Q: The target is the prophage CP4-57 regulatory protein AlpA: MAIWRIDTCKAEAGYRSNASIYNLIRAGLWTKPVPIGQRSVGWPDDEVRALCAARIAGKTDDEIRELVKRLHSKRAELLQAV

The starting antibody Fv, numbered sequentially along its heavy (HC) and light (LC) chains, is: VH: QVQLQESGPGLVKPSETLSLTCTVSGFSEFFYWDHWVRQAPGKGLEWLGVIYNDGDTNYNTPFTSRLTISVDTSKNQFSLKLSSVTAADTAVYYCAREGSRSETHWGQGTLVTVSS VL: EIVLTQSPDFQSVTPKEKVTITCRASQSVSYQLHWYQQKPDQSPKLLIKHASELMSGIPSRFSGSGSGTDFTLTINSLEAEDAATYYCQQIYSNIQTFGQGTKLEIK

Predicted complex (target, then binder):
């Protein structure tokens, strides 16, 4: 599992601008980032792959919003594995 | 709690650069976007632009050649510079910080008058 | 540019009455529309995010509805403290815009 920076996420998802991903976050169609430094954030690569797979499979925006909720709650489950 | 405070000169001469700073305190999220919005006297709200966590900016179309938004993370501040001002730029200027849940915190606003 | 047109521009209202303010977008903004309240000499205050999500601490007499191009802010049983100017804002586009505002006054 890796944490990807915005440039990698953009390239994998086929977006040209960072604003595309930020707008998806506002719409609930992309997961919120995790902190990796002072002003640096990134996304777990598994989440980016899941979001891309959902679009390739033709999922609706509502289905993607539900996927985002599930991806967020899986983050808490990883912490409980201690 | 969260407080945003605008600071800078309240009077700017035509053709000069308007410069404002917003100082943020009490904000705990690591992911946020910083906005400037203005309101001419007796008029509506006008969105000027945003600076994202990564330093990228988006400016409203009329301002793309004159507007610069920047950050100073060491001081928890972000700033606005608007060049070549005219009387039409007289307004109350607000800074705002949008958190990850789209909750937005506003400064109190500062009046900037452009006058000879 | 996405233009937001509010209606009405101004309304004088009797306390306890229901008030409806509309916002029409020049193209779809999905659910990405916020409603703000602004009282004289104050900063805008976010009432409703994403068309219908009431912000914490906002009285339940405020509600929002709509999606796409047509949005409505409703105040059930207006109170004197609700006299203010109301703005819709779209956050769908990289270039955000506000409606022209709706001023409510108490009769």
């Amino acid at each position: 599992m890796a944490i990807w920076r915005i440039d990698t996420c953009k390239a994998e998802a086929g977006y040209r601008s960072n604003a595309s991903i930020y707008n998806l976050i506002r719409a609930g169609l992309w997961t919120k980032p995790v902190p990796i430094g002072q002003r640096s954030v990134g996304w777990p690569d598994d989440e980016v792959r899941a979001l891309c797979a959902a679009r390739i499979a033709g999922k609706t925006d509502d289905e993607i919003r539900e996927l985002v909720k599930r991806l967020h709650s899986k983050r808490a489950e990883l912490l409980q594995a201690v | 709690q969260v407080q945003l405070q605008e600071s800078g000169p309240g009077l700017v001469k035509p053709s000069e650069t308007l410069s404002l700073t917003c100082t943020v305190s009490g904000f705990s999220e690591f992911f946020y976007w910083d906005h400037w919005v203005r309101q001419a006297p007796g008029k509506g709200l006008e969105w000027l632009g945003v600076i994202y966590n990564d330093g990228d900016t988006n400016y409203n179309t009329p301002f793309t050649s004159r507007l610069t938004i920047s950050v100073d993370t060491s001081k928890n501040q972000f700033s606005l510079k608007l060049s070549s001002v005219t009387a039409a730029d007289t307004a109350v200027y607000y800074c705002a910080r949008e958190g990850s849940r789209s909750e937005t915190h506003w400064g109190q606003g500062t009046l900037v008058t452009v006058s000879s | 540019e996405i233009v937001l047109t509010q209606s009405p521009d101004f309304q004088s209202v009797t306390p306890k009455e229901k008030v409806t303010i509309t916002c029409r977008a020049s193209q779809s903004v999905s659910y990405q529309l916020h409603w703000y309240q602004q009282k004289p000499d104050q900063s805008p205050k976010l009432l409703i995010k994403h068309a219908s999500e009431l912000m914490s601490g906002i009285p339940s007499r405020f509600s929002g509805s709509g999606s796409g191009t047509d949005f409505t802010l409703t105040i059930n049983s207006l109170e004197a403290e609700d006299a203010a100017t109301y703005y819709c804002q779209q956050i769908y586009s990289n270039i955000q815009t506000f409606g022209q505002g709706t001023k409510l006054e108490i009769k």

A: All structures and outcomes here are a structural model's predictions, plausible but unverified by measurement.

Q: Do HC W33→F and LC Y92→T give better affinity than the starting design has?

A: No, predicted affinity is about equal, so the start remains the running best. The smaller HC ring still lies against target Y22 and R26, and LC 92 only grazes target N23 either way.

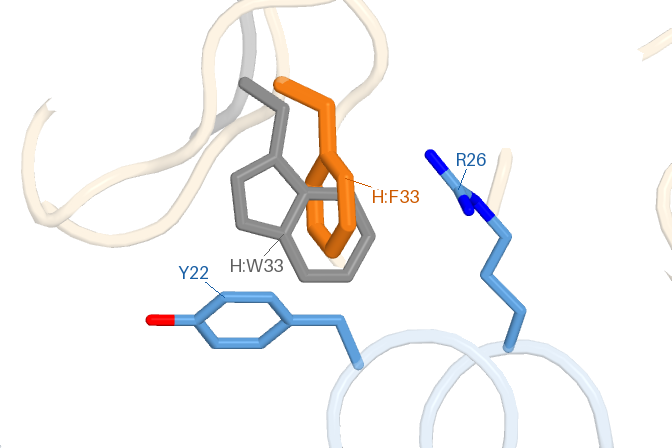
HC W33→F beside target Y22 and R26, with the old side chain gray, the new one orange and the target blue. Each close-up shows one of several predicted models, with close polar atoms joined by dashes; the text goes by what most predictions agree on, which may be fewer bonds.

Q: Briefly: HC F31→L with HC E98→A, and binding?

A: They greatly impair predicted binding. HC F31 nestles among target Y22, I25, P33 and V41, while HC E98 forms a salt bridge with target R26. Without that ring and charge, no reliable bound structure emerges, and the blame cannot be divided.

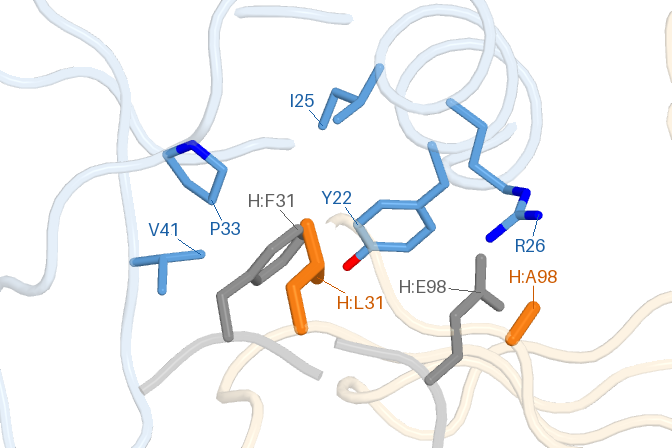
HC F31→L and HC E98→A with target Y22, I25, R26, P33 and V41.

Q: Do HC S100→L and LC Y92→Q bring about stronger binding?

A: Yes, stronger binding is predicted, and both join the running best. Serine touches only target K32; leucine also reaches target P33 and adds a backbone hydrogen bond to K32. Extra nonpolar contact plausibly helps, as LC 92 stays peripheral, but neither edit is tested alone.

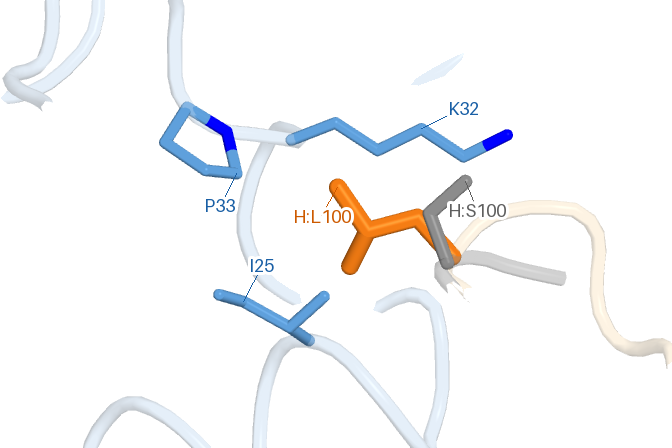
HC S100→L with target I25, K32 and P33.

Q: What's the binding outcome of HC D56→N with LC Q32→W?

A: A predicted reduction. HC 56 hardly meets target N18 in either form. The tryptophan keeps glutamine's contact with target A27 and adds N23, but the binder shifts, and HC D54 loses its hydrogen bond to target N18. New LC contacts may come at the HC's expense.

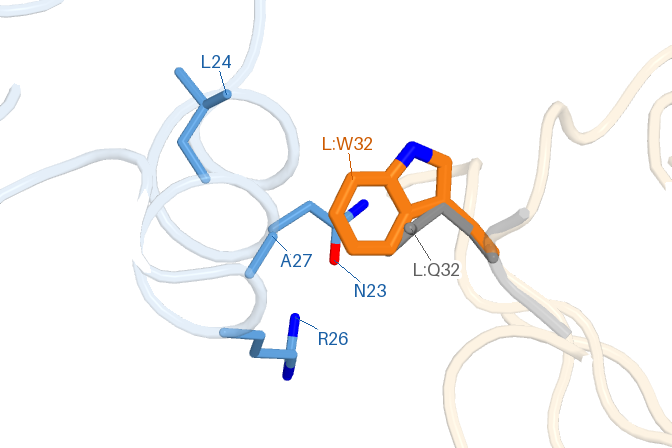
HC-partnered LC Q32→W with target N23, L24, R26 and A27, the old binder overlaid on the new pose.

Q: Say we engineer in HC E98→N. Gain, loss, or no real change?

A: A large predicted loss. Asparagine is shorter and neutral, so it cannot reproduce the salt bridge to target R26, and the binder's placement becomes uncertain. This lone edit suggests the charge pair anchors the interface.

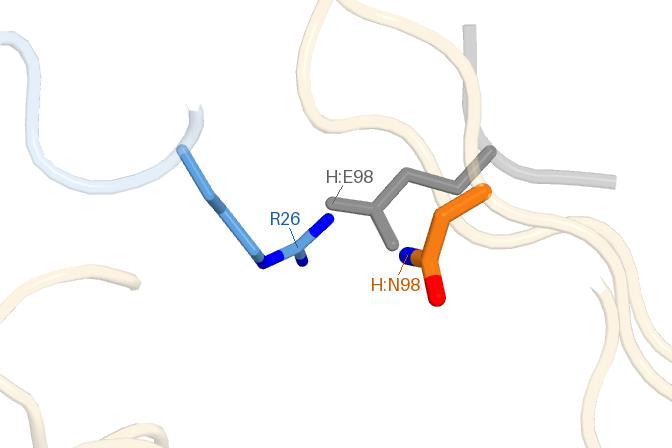
HC E98→N with target R26.

Q: Do HC F31→W and LC N94→G give better affinity than the running best has?

A: No, far poorer predicted affinity. Tryptophan touches the same target Y22, P33 and V41, but HC L100 slips off target P33 and HC T73 off target R39. Glycine forfeits a hydrogen bond to target N23. Crowding, the missing bond or both could be responsible.

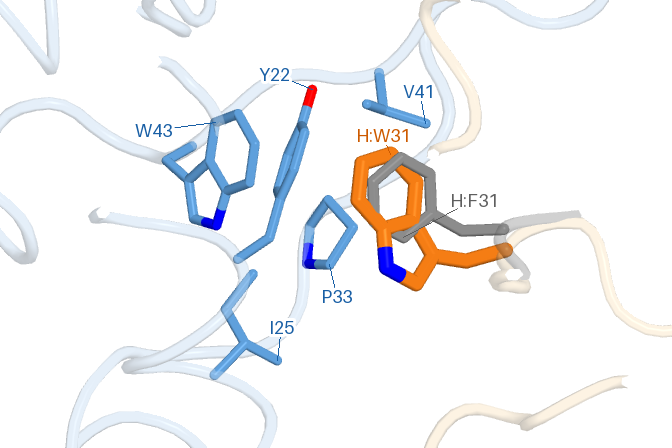
HC F31→W with target Y22, I25, P33, V41 and W43.

Q: Briefly: HC E29→I and binding?

A: It impairs modelled binding. Neither side chain makes lasting contact with the target, so the contacts don't explain it.

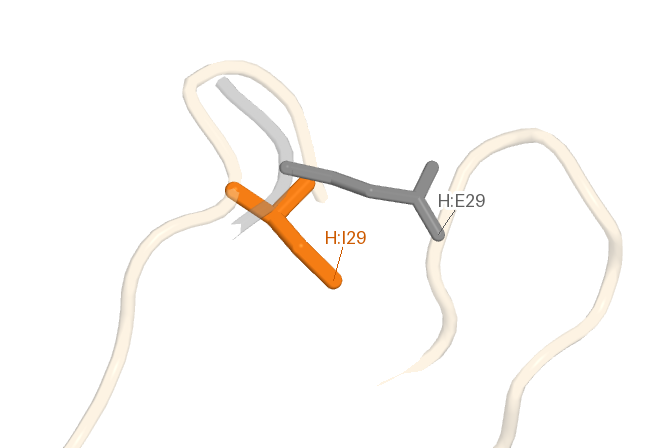
HC E29→I, with no target residue near enough to draw.

Q: Does HC D54→P bring about stronger binding?

A: No, predicted binding weakens sharply. Aspartate hydrogen-bonds to target N18 and Y22 and rests against the Y22 ring. Proline keeps none of this and may also constrain the loop. A new hydrogen bond from HC N53 to target Y22 apparently cannot compensate.

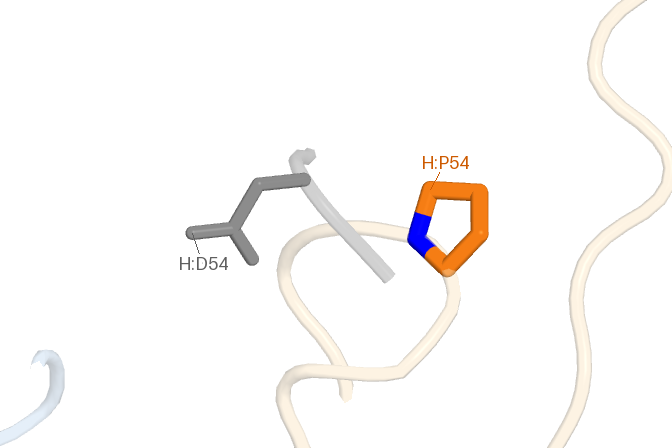
HC D54→P, the old binder overlaid on the new pose, with no target residue near enough to draw.

Q: What's the binding outcome of LC I91→D?

A: A predicted improvement, carried into the running best. Isoleucine simply leans on target R26; aspartate keeps that contact and adds a salt bridge. A second acid probably suits the positively charged arginine better than a hydrocarbon does. LC S30 also gains a hydrogen bond to target R65.

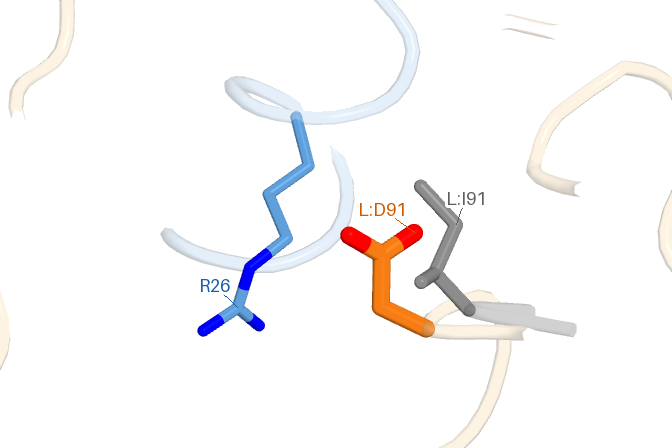
LC I91→D with target R26.

Q: Say we combine HC E29→I and HC N53→P. Gain, loss, or no real change?

A: A computed loss. HC 29 remains out of contact. Unlike the asparagine, proline meets target Y22 and makes a backbone hydrogen bond to target R39, but HC L100 loses its bond to target K32. HC E29→I is already unfavorable alone, so proline's own effect is unclear.

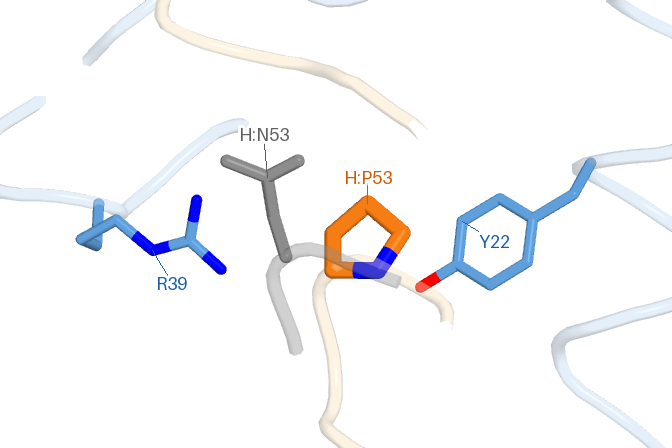
HC N53→P with target Y22 and R39.

Q: Does LC Q32→L give better affinity?

A: No, poorer affinity is expected. Leucine retains contact with target A27 but cannot make glutamine's hydrogen bond to the target R26 backbone, and LC H50 loses its bond there too. Although LC Y31 gains bonds nearby, that backbone seems to prefer polar partners.

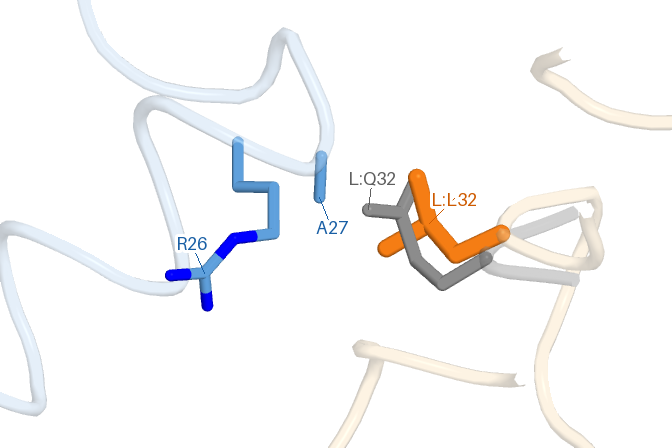
LC Q32→L with target R26 and A27.

Q: Briefly: HC Y52→E and binding?

A: It impairs predicted binding. Glutamate still touches target Y22 and adds A19, but HC W33 loses target I25, and HC L100 its bond to target K32. An aromatic ring may be the better neighbor for Y22, especially with acidic HC D54 already there.

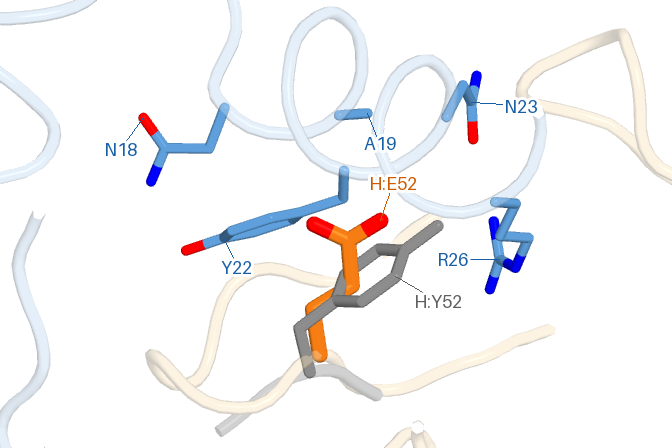
HC Y52→E with target N18, A19, Y22, N23 and R26.

Q: Do HC F31→Y and LC Q96→Y bring about stronger binding than that of the running best?

A: No, modelled binding is much weaker. HC 31 keeps target P33 and V41 but loses Y22. LC 96 goes from skimming target R26 to pressing against it, and the HC E98 salt bridge disappears. The added hydroxyl may suit the nonpolar patch poorly, or the new LC ring may disturb the charge pair.

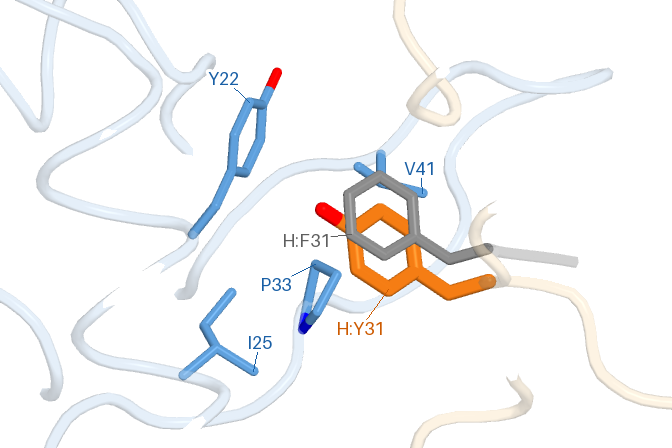
HC F31→Y with target Y22, I25, P33 and V41.

Q: What's the binding outcome of HC L100→V?

A: No meaningful predicted shift, so leucine stays. Valine still touches target K32 but gives up the backbone bond and target P33, and HC F30 loses its packing. HC R101 picks up target K32 and P33, and HC Y52 bonds to target R26, perhaps balancing the losses.

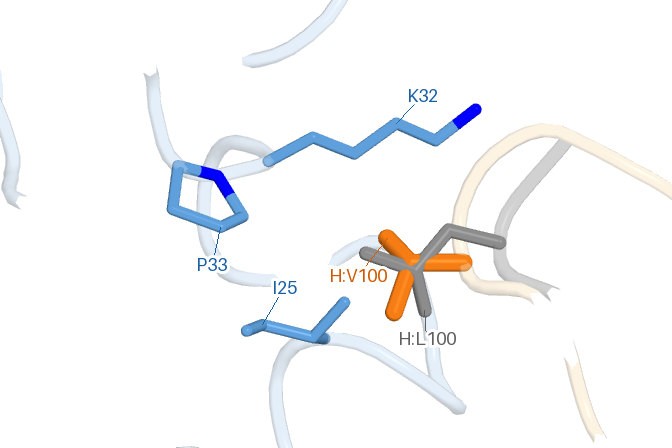
HC L100→V with target I25, K32 and P33.

Q: Say we introduce HC W33→T and HC D54→R. Gain, loss, or no real change?

A: A large predicted loss, with no dependable placement on the target. Threonine is probably too small to span target Y22, I25 and R26 as tryptophan does. Arginine puts a long, positive side chain where aspartate bonds to target N18 and Y22. Either could be responsible.

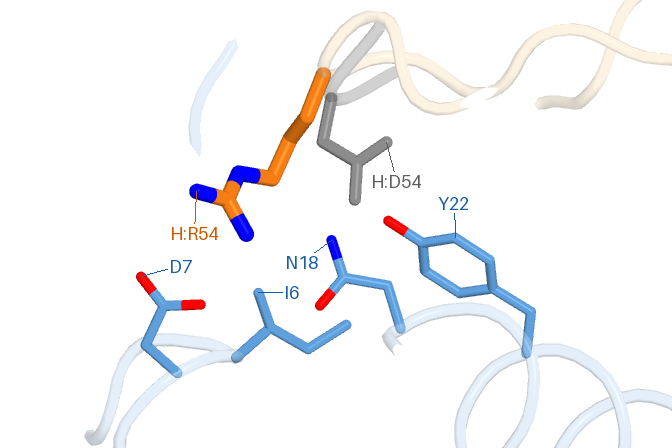
HC D54→R with target I6, D7, N18 and Y22.

Q: Do HC L100→D and LC Q92→Y give better affinity?

A: No, poorer computed affinity. Aspartate touches target K32 without forming a salt bridge, and loses leucine's backbone bond and contact with target P33. LC 92 still only brushes target N23. This hints that HC 100 favors nonpolar contact, though the LC reversion may contribute.

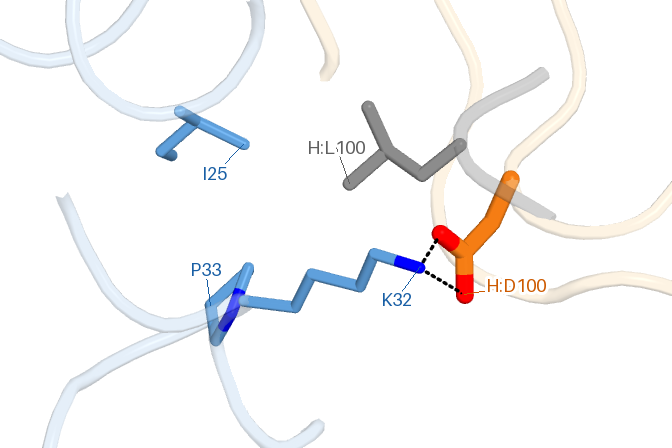
HC L100→D with target I25, K32 and P33.

Q: Briefly: HC R101→W with LC S93→G, and binding?

A: They improve predicted binding, and both are kept. Arginine scarcely reaches target K32, whereas tryptophan settles against it, plausibly covering the lysine's hydrocarbon stem while removing a like charge. LC 93 remains at the fringe of target N23, and its share is unknown.

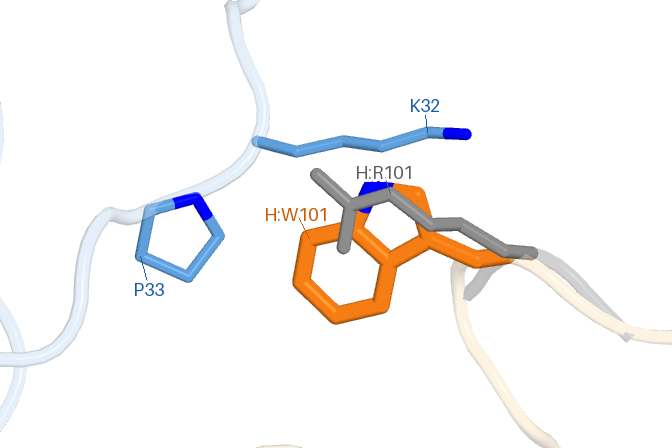
HC R101→W with target K32 and P33.

Q: Which design is best overall?

A: That last variant, combining HC S100→L and R101→W with LC I91→D, Y92→Q and S93→G. It is predicted to bind far better than the start, with a confidently modelled interface: VH: QVQLQESGPGLVKPSETLSLTCTVSGFSEFFYWDHWVRQAPGKGLEWLGVIYNDGDTNYNTPFTSRLTISVDTSKNQFSLKLSSVTAADTAVYYCAREGLWSETHWGQGTLVTVSS VL: EIVLTQSPDFQSVTPKEKVTITCRASQSVSYQLHWYQQKPDQSPKLLIKHASELMSGIPSRFSGSGSGTDFTLTINSLEAEDAATYYCQQDQGNIQTFGQGTKLEIK

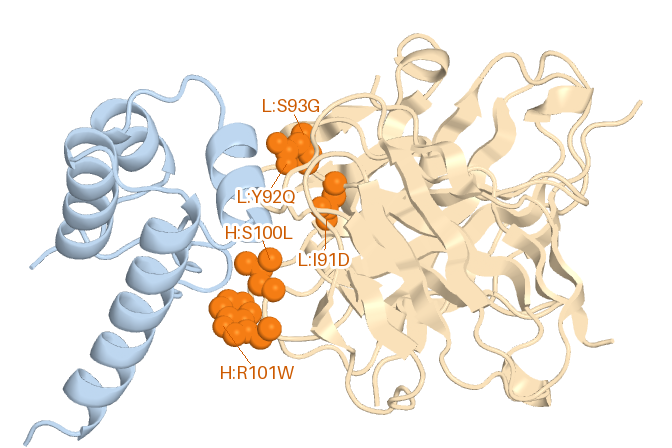
The final complex, with the target pale blue, the binder pale orange and side chains that differ from the start as orange spheres.

Q: What does this target want from a binder?

A: The predictions favor acids around target R26: HC E98 above all, and LC D91, although its salt bridge is absent from the final model. They favor aromatic rings at HC 31, 33 and 52 around target Y22, with HC F30 covering target P33 to P35 and V41. Beside target K32, they lean toward leucine or valine at HC 100 and tryptophan at HC 101.

Polar partners complete the predicted interface: HC D54 for target N18 and Y22, LC Q32 and H50 near target R26 and A27, and LC N94 for target N23. The predictions argue against removing the acids at HC 29, 54 or 98, adding one at HC 52, or making LC 32 hydrophobic. Every replacement of HC F31 also fares badly, though always alongside another edit.